Designing a minibinder for an archaeal thioredoxin-like fold protein

The target is a thioredoxin-like fold domain-containing protein from Archaea.

Target sequence: MESGSAKLGDILSNLKNPVRLKVFTSKTAEGYRQCPACEDTVVMVRELAKLSNNKIDWEEISIHVDKEKCEKYKVTRVPTILFLDYNIRYTGAPIGLETAPFVQTILMASSRESMLGDTVDAQLARIKKAGKLTVIVTPTCPYCAQAVLMENALAIQSKDKVSVEIVESYENPDIARKYEVTGVPVTIVNDAKKITGVPNISLLLSTMIDDKAKMSEMYG

Starting binder: QVRKEMSKLIFKFFEEGASNKEELQQYYDEFKRLYEKQKRKGKLTEQIKYYFEGWLVMFELMIEAFDQ

Predicted starting complex, target first:
Amino acid sequence: MESGSAKLGDILSNLKNPVRLKVFTSKTAEGYRQCPACEDTVVMVRELAKLSNNKIDWEEISIHVDKEKCEKYKVTRVPTILFLDYNIRYTGAPIGLETAPFVQTILMASSRESMLGDTVDAQLARIKKAGKLTVIVTPTCPYCAQAVLMENALAIQSKDKVSVEIVESYENPDIARKYEVTGVPVTIVNDAKKITGVPNISLLLSTMIDDKAKMSEMYG
Amino acid sequence: QVRKEMSKLIFKFFEEGASNKEELQQYYDEFKRLYEKQKRKGKLTEQIKYYFEGWLVMFELMIEAFDQ
Repeated sequence: MESGSAKLGDILSNLKNPVRLKVFTSKTAEGYRQCPACEDTVVMVRELAKLSNNKIDWEEISIHVDKEKCEKYKVTRVPTILFLDYNIRYTGAPIGLETAPFVQTILMASSRESMLGDTVDAQLARIKKAGKLTVIVTPTCPYCAQAVLMENALAIQSKDKVSVEIVESYENPDIARKYEVTGVPVTIVNDAKKITGVPNISLLLSTMIDDKAKMSEMYG
Repeated sequence: QVRKEMSKLIFKFFEEGASNKEELQQYYDEFKRLYEKQKRKGKLTEQIKYYFEGWLVMFELMIEAFDQ
């Protein structure tokens, strides 16, 4: 077909810079994974790495065998995917409708930019402390991809100021209950402010700029 | 000034969002129109070309999700 569409394989084979992923699983010393989502995650990441001619550089870390590494990266849940060079982590497998934003996040990470423009750069520079985003999703949610893509784009644009944890709520129902999630997506900003639905980028930026560090300066 | 034009479209999408299939299609059409225009002008470096194509695939997949 002559449309502007390109296969993901062609896109991945042309990554500019390596993308380093840490994949945390329940793999035993004998090589078995008792977590079905762990197996799906390893299969997906291995295939993406192959398509990328190994520009996606990944390592499997076992919660059973590699306890020191799990402590170092503060990972207790499996599967978890960590982007080593950015503060982005997936708690739960990015399957279903979350696979596409995961791949686009790899593209942004490889390019080392998300092309949000100078106005967003100026607003990111106003974040005095770190901005922490937790986005709660399901694999069947068509609106969740918009939220995840936006929040990951902010993390990549900011380098180190913005962190994102993408939480798959079916695999992690205790987290969904903690934040009283009744529909997805939900974004938790700095472990406190809950935004239901797909947030807009201006709201996320203003919320992170007006965080506890800014209030602390006023009183402190 | 492909980057500036693309940044405007990305920001618009993240600011306004899309609430249905028709709005997603409108964003896809805007991205594709910009892509085709810059391609005809020979203004796409290989890196920018694949970055654009990533966005187009993203929109296609999001639109397909509403057909599921």

All structures and binding outcomes here are computed predictions, and none comes from an assay.

Step 1. What happens when the binder's Ile10 changes to His and Ala18 to Ile? Prediction: The pair is predicted to be deleterious, so the starting design remains the running best. In the first helix, His10 only grazes target Ser114, Met115 and Leu116, as Ile10 does. In the following loop, position 18 trades a backbone hydrogen bond to target Gln146 for packing against Tyr143. A polar ring beside greasy side chains or a bulkier loop could each be responsible.

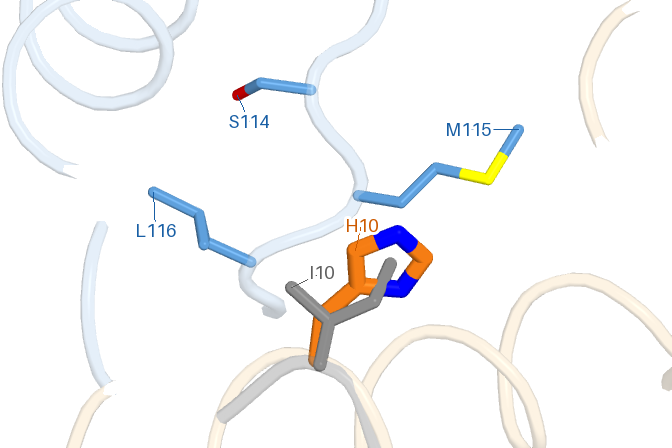
Ile10 to His near target Ser114, Met115 and Leu116, with the old side chain gray, the new one orange and target residues blue. Only one of the repeated predictions is pictured each time, with dashes for its possible hydrogen bonds; the discussion ignores those that don't recur across predictions.

Step 2. What about Lys32 to Arg and Tyr35 to Ala, in the binder's second helix? Prediction: These edits are expected to be neutral and are not kept. Neither position has a lasting contact with the target before or after, which probably explains the tolerance.

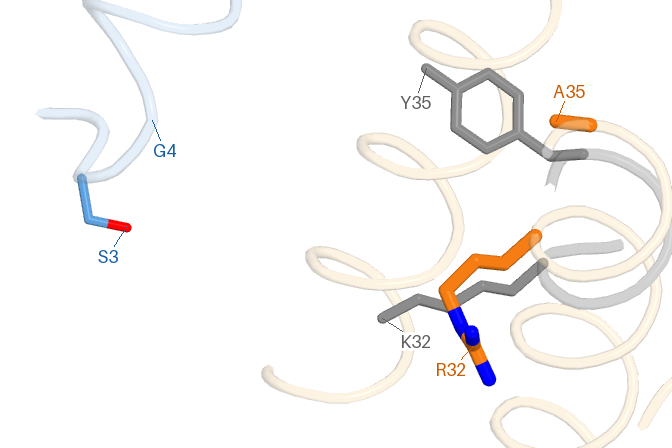
Lys32 to Arg and Tyr35 to Ala, shown with target Ser3 and Gly4.

Step 3. How does the binder fare with Tyr50 to Phe and Tyr51 to Asn, in its third helix? Prediction: The pair is predicted to be beneficial and becomes the running best. Without its hydroxyl, position 50 gives up a hydrogen bond to target Asn14 and contact with Asp10, but keeps Ile11 and Asn14 and adds Leu15, Lys16, Leu107 and Ser111. Asn51 still touches target Met115 and hydrogen bonds to Ser111 and Glu113, replacing the tyrosine's contacts with Met108 and Ser114. Binder Gln47 also switches from target Lys16 to Ser111 and Glu113. A nonpolar ring beside small amides seems to suit this mixed surface, though neither edit is tested alone.

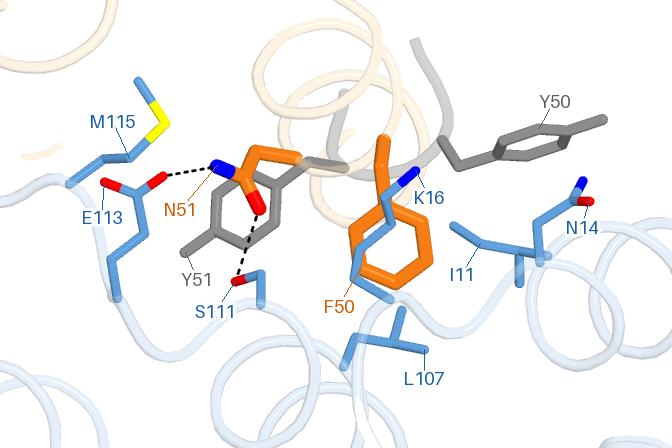
Tyr50 to Phe and Tyr51 to Asn among target Ile11, Asn14, Lys16, Leu107, Ser111, Glu113 and Met115.

Step 4. What follows from Gln47 to Lys and Val57 to Phe in the same binder helix? Prediction: The computed effect is neutral, and the running best stands. Lys47 keeps the hydrogen bond to the backbone of target Ser111 and turns the one with Glu113 into a salt bridge. Phe57 leaves target Gly4 and lies against Lys7, Leu8 and Ile11, while binder Phe50 loses Ile11. These exchanges may cancel out.

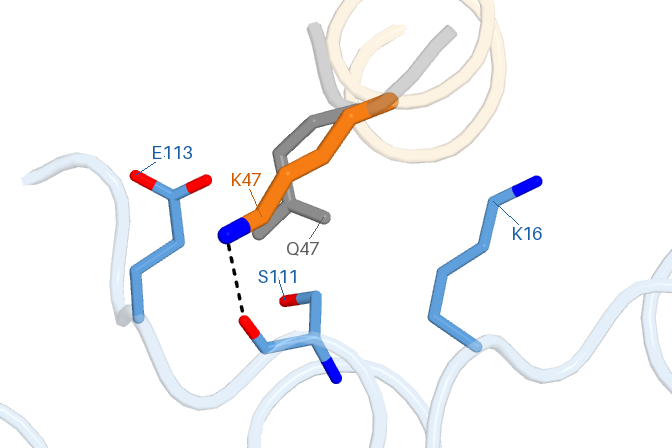
Gln47 to Lys near target Lys16, Ser111 and Glu113.

Step 5. Do Glu15 to Gln and Ile63 to Val alter the binder's prospects? Prediction: Both together are predicted to be neutral, and neither is retained. In the first helix, Gln15 reproduces the glutamate's packing on target Asn200 and hydrogen bonds to Ser202, so the charge appears dispensable. Position 63 stays clear of the target.

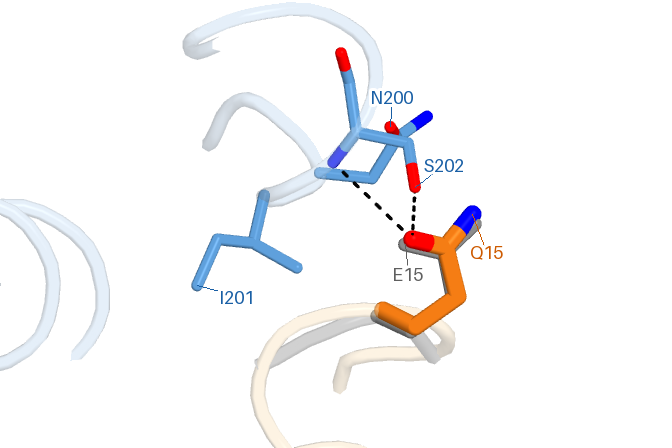
Glu15 to Gln beside target Asn200, Ile201 and Ser202.

Step 6. What do Ser7 to Ala and Glu60 to Asp do to the binder? Prediction: The outcome is modelled as neutral, leaving the running best unchanged. Ala7, in the first helix, lacks the hydroxyl that bonds to the backbone of target Met115. The shorter Asp60, in the third, loses target Gly4 but keeps the salt bridge with Lys7. The lost hydrogen bonds seem to contribute little.

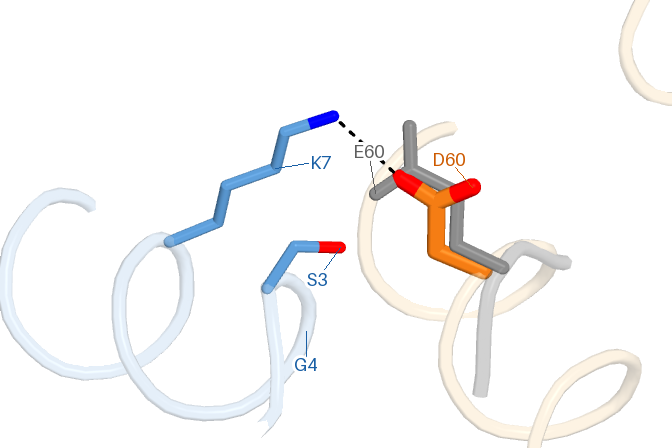
Glu60 to Asp near target Ser3, Gly4 and Lys7.

Step 7. Suppose the binder's Glu15 to Gln is paired with Glu53 to Ala? Prediction: This combination is predicted to be neutral and is set aside. Gln15 again holds target Asn200 and Ser202. Ala53, in the third helix, rests against target Ile11, which the glutamate only brushes, but the added nonpolar contact brings no evident gain.

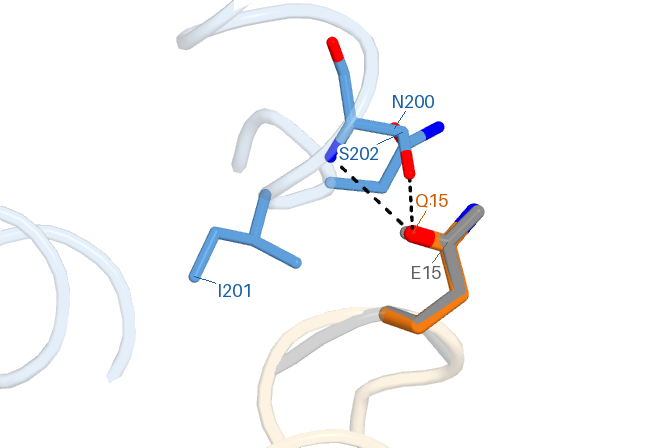
Glu15 to Gln with target Asn200, Ile201 and Ser202.

Step 8. What comes of Glu60 to Arg and Glu64 to Lys, near the binder's end? Prediction: The charge reversals are expected to be neutral and are not adopted. Arg60 replaces a salt bridge to target Lys7 with a close approach of like charges, and Lys64 loses the hydrogen bonds to target Ser3 and Gly4. Contacts with the start of the target chain may matter little.

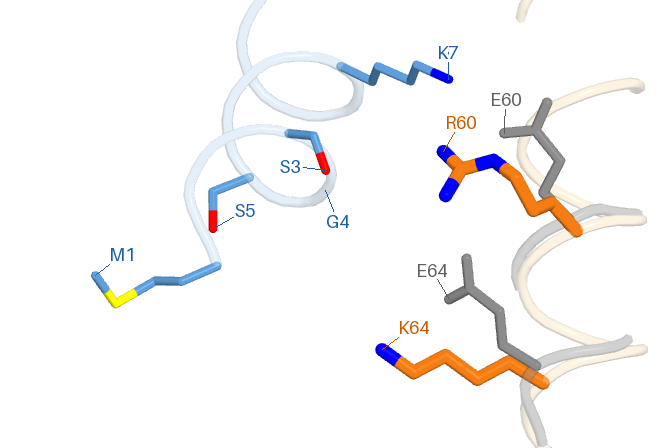
Glu60 to Arg and Glu64 to Lys near target Met1, Ser3, Gly4, Ser5 and Lys7.

Step 9. How does the binder respond to Phe14 to Trp and Asn51 to Tyr? Prediction: The pair is predicted to be strongly deleterious and is dropped. Trp14, in the first helix, keeps target Leu116, Leu149, Met150 and Ile201 but loses Ala153. Tyr51 lies against target Leu107, Met108 and Met115 and bonds to the backbone of Glu113, while the hydrogen bonds that binder Asn51 and Gln47 make with Ser111 and Glu113 disappear. Crowding at position 14, disruption of that polar network, or both could explain the drop.

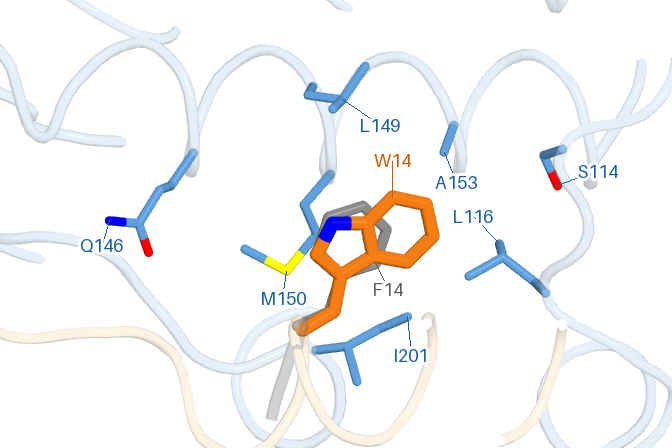
Phe14 to Trp among target Ser114, Leu116, Gln146, Leu149, Met150, Ala153 and Ile201.

Step 10. What if the binder carries Glu15 to Gln with Glu60 to Ala? Prediction: A neutral effect is computed, so the running best holds. Gln15 keeps its contacts and adds a hydrogen bond to target Asn200. Ala60 gives up target Lys7 and only skims the start of the target chain, again suggesting that the salt bridge is optional.

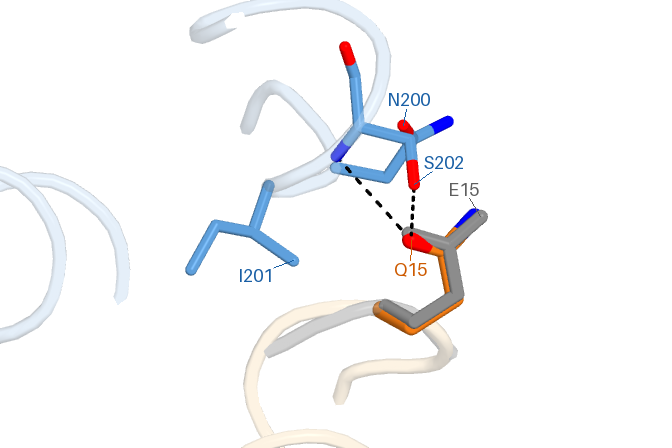
Glu15 to Gln next to target Asn200, Ile201 and Ser202.

Step 11. Where do Phe14 to Gly and Met58 to Phe leave the binder? Prediction: They are predicted to be neutral and are not carried forward. Gly14 loses all side-chain packing, retaining only the backbone hydrogen bond with target Ile201. In the third helix, Phe58 adds target Ala100 and Pro101 to the methionine's Gln104 and Leu149, and binder Phe13 gains target Met150. These gains may compensate, so glycine alone is not shown to be harmless.

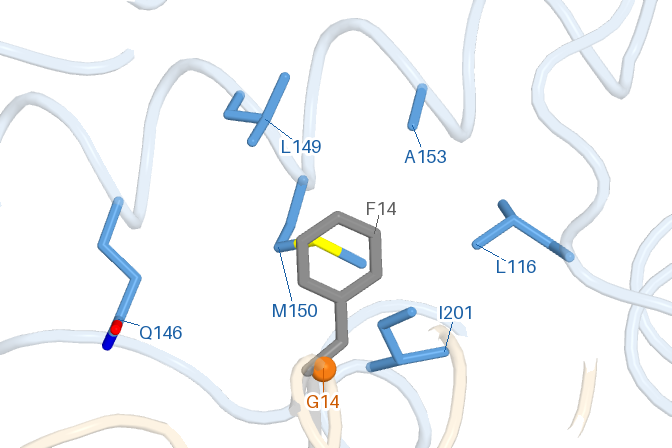
Phe14 to Gly facing target Leu116, Gln146, Leu149, Met150, Ala153 and Ile201.

Step 12. What is the effect of the binder edits Phe50 to Tyr and Val57 to Pro? Prediction: The modelled result is neutral, and both are discarded. Tyr50 loses target Ile11 and Leu15 but hydrogen bonds to the backbone of Leu107. Pro57 touches target Lys7 and Ile11 in place of Gly4 and Lys7, with no evident cost despite proline's tendency to bend helices. With Asn51 present, either ring seems acceptable at position 50.

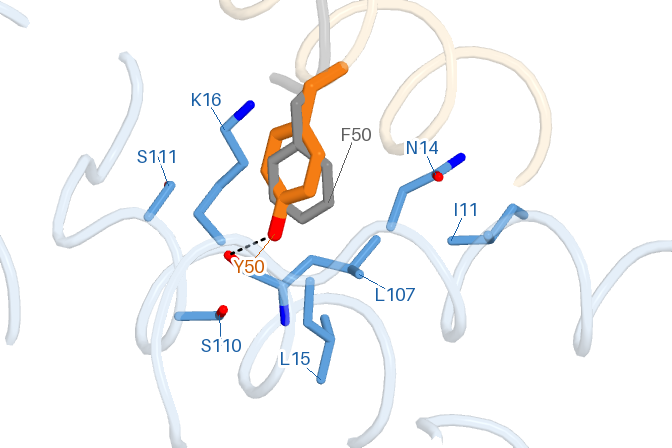
Phe50 to Tyr among target Ile11, Asn14, Leu15, Lys16, Leu107, Ser110 and Ser111.

Step 13. How do Phe13 to Asn and Leu61 to Ile affect the binder? Prediction: These edits are predicted to be deleterious, and the running best stays. Asn13, in the first helix, loses the ring's packing against target Gln146, and binder Ala18 loses its hydrogen bond to that residue. Ile61, in the third helix, keeps target Gly4 and Ala100 and swaps Ser5 for Leu8. Loosening around target Gln146 is a plausible cause, but the edits are not separated.

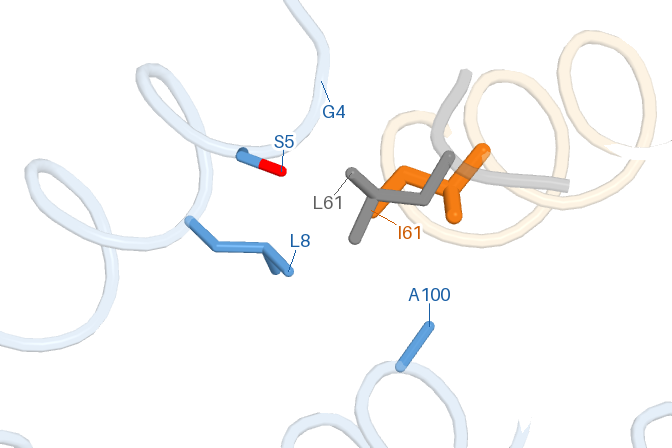
Leu61 to Ile near target Gly4, Ser5, Leu8 and Ala100.

Step 14. What results from the neighbouring binder edits Phe14 to Val and Glu15 to Met? Prediction: A strongly deleterious effect is predicted, and neither is kept. Val14 still touches target Leu116, Met150 and Ile201 but loses Leu149, Ala153 and the backbone hydrogen bond. Met15 lies against target Ile201, without the glutamate's bonds to Ser202. Since glycine is tolerated in step 11, smaller size alone is an unconvincing explanation; losing both positions' hydrogen bonds may matter more.

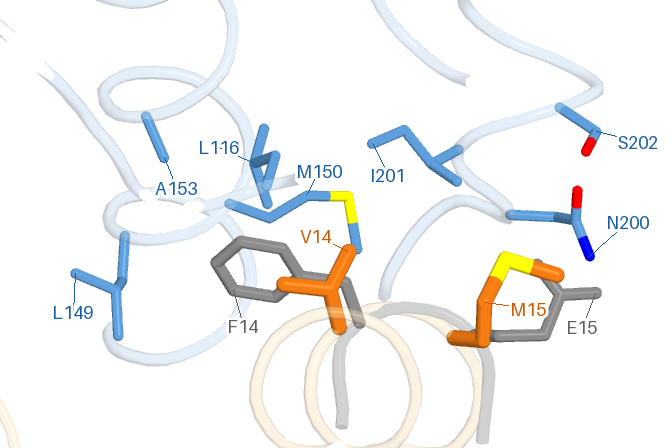
Phe14 to Val and Glu15 to Met with target Leu116, Leu149, Met150, Ala153, Asn200, Ile201 and Ser202.

Step 15. What happens with Phe14 to Leu and Glu64 to Lys in the binder? Prediction: The pair is predicted to be beneficial and becomes the running best. Leu14 keeps target Leu149 and Met150, releases Leu116, Ala153 and Ile201, and its backbone now bonds to Gln146. Binder Phe13 moves onto target Leu149, and binder Glu15 bonds to the backbone of target Ile201 instead of that of Ser202. Lys64 again loses target Ser3 and Gly4. Its neutral showing in step 8 points toward leucine letting the first helix settle better, though no variant isolates that edit.

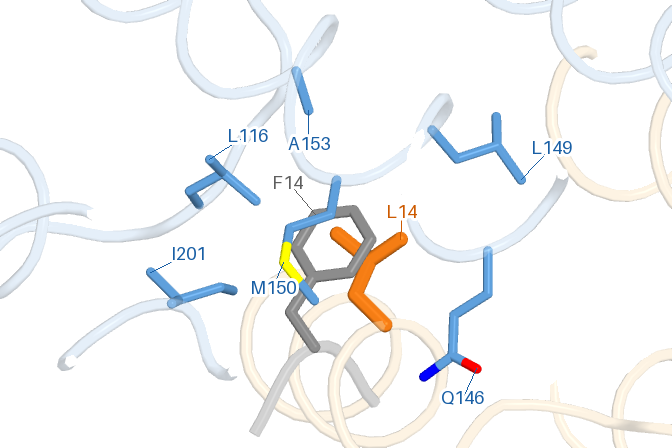
Phe14 to Leu among target Leu116, Gln146, Leu149, Met150, Ala153 and Ile201.

The overall best design carries Phe14 to Leu, Tyr50 to Phe, Tyr51 to Asn and Glu64 to Lys. It is predicted to improve on the start, with a confidently modelled interface.

Final binder: QVRKEMSKLIFKFLEEGASNKEELQQYYDEFKRLYEKQKRKGKLTEQIKFNFEGWLVMFELMIKAFDQ

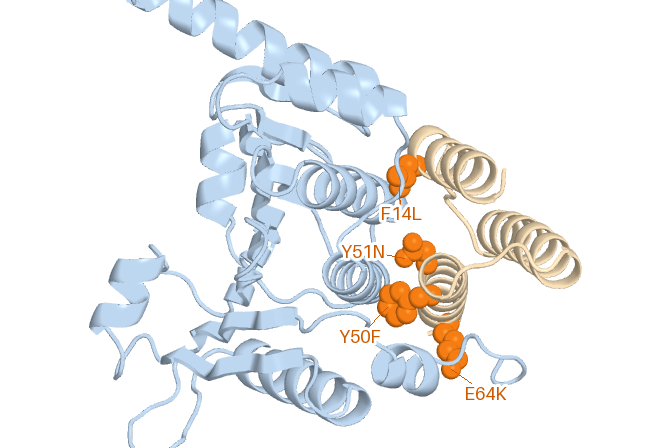
The final complex, with the target pale blue, the binder pale orange and side chains that differ from the start as orange spheres.

What does this target want? On the binder's first helix, the predictions favor Phe13 and Leu14 against target Leu149 and Met150, with a hydrogen-bonding Glu or Gln at position 15 near target Asn200 to Ser202. On the third helix, they favor an aromatic ring at position 50 near target Leu107, and a small amide at 51 that joins Gln47 in bonding to target Ser111 and Glu113. Binder Phe11, Trp55, Met58, Leu61, Met62 and Phe66 supply further nonpolar packing, while charge at binder positions 60 and 64 seems to matter little. The predictions disfavor binder Trp14 with Tyr51 and Val14 with Met15 most strongly, followed by His10 with Ile18 and Asn13 with Ile61.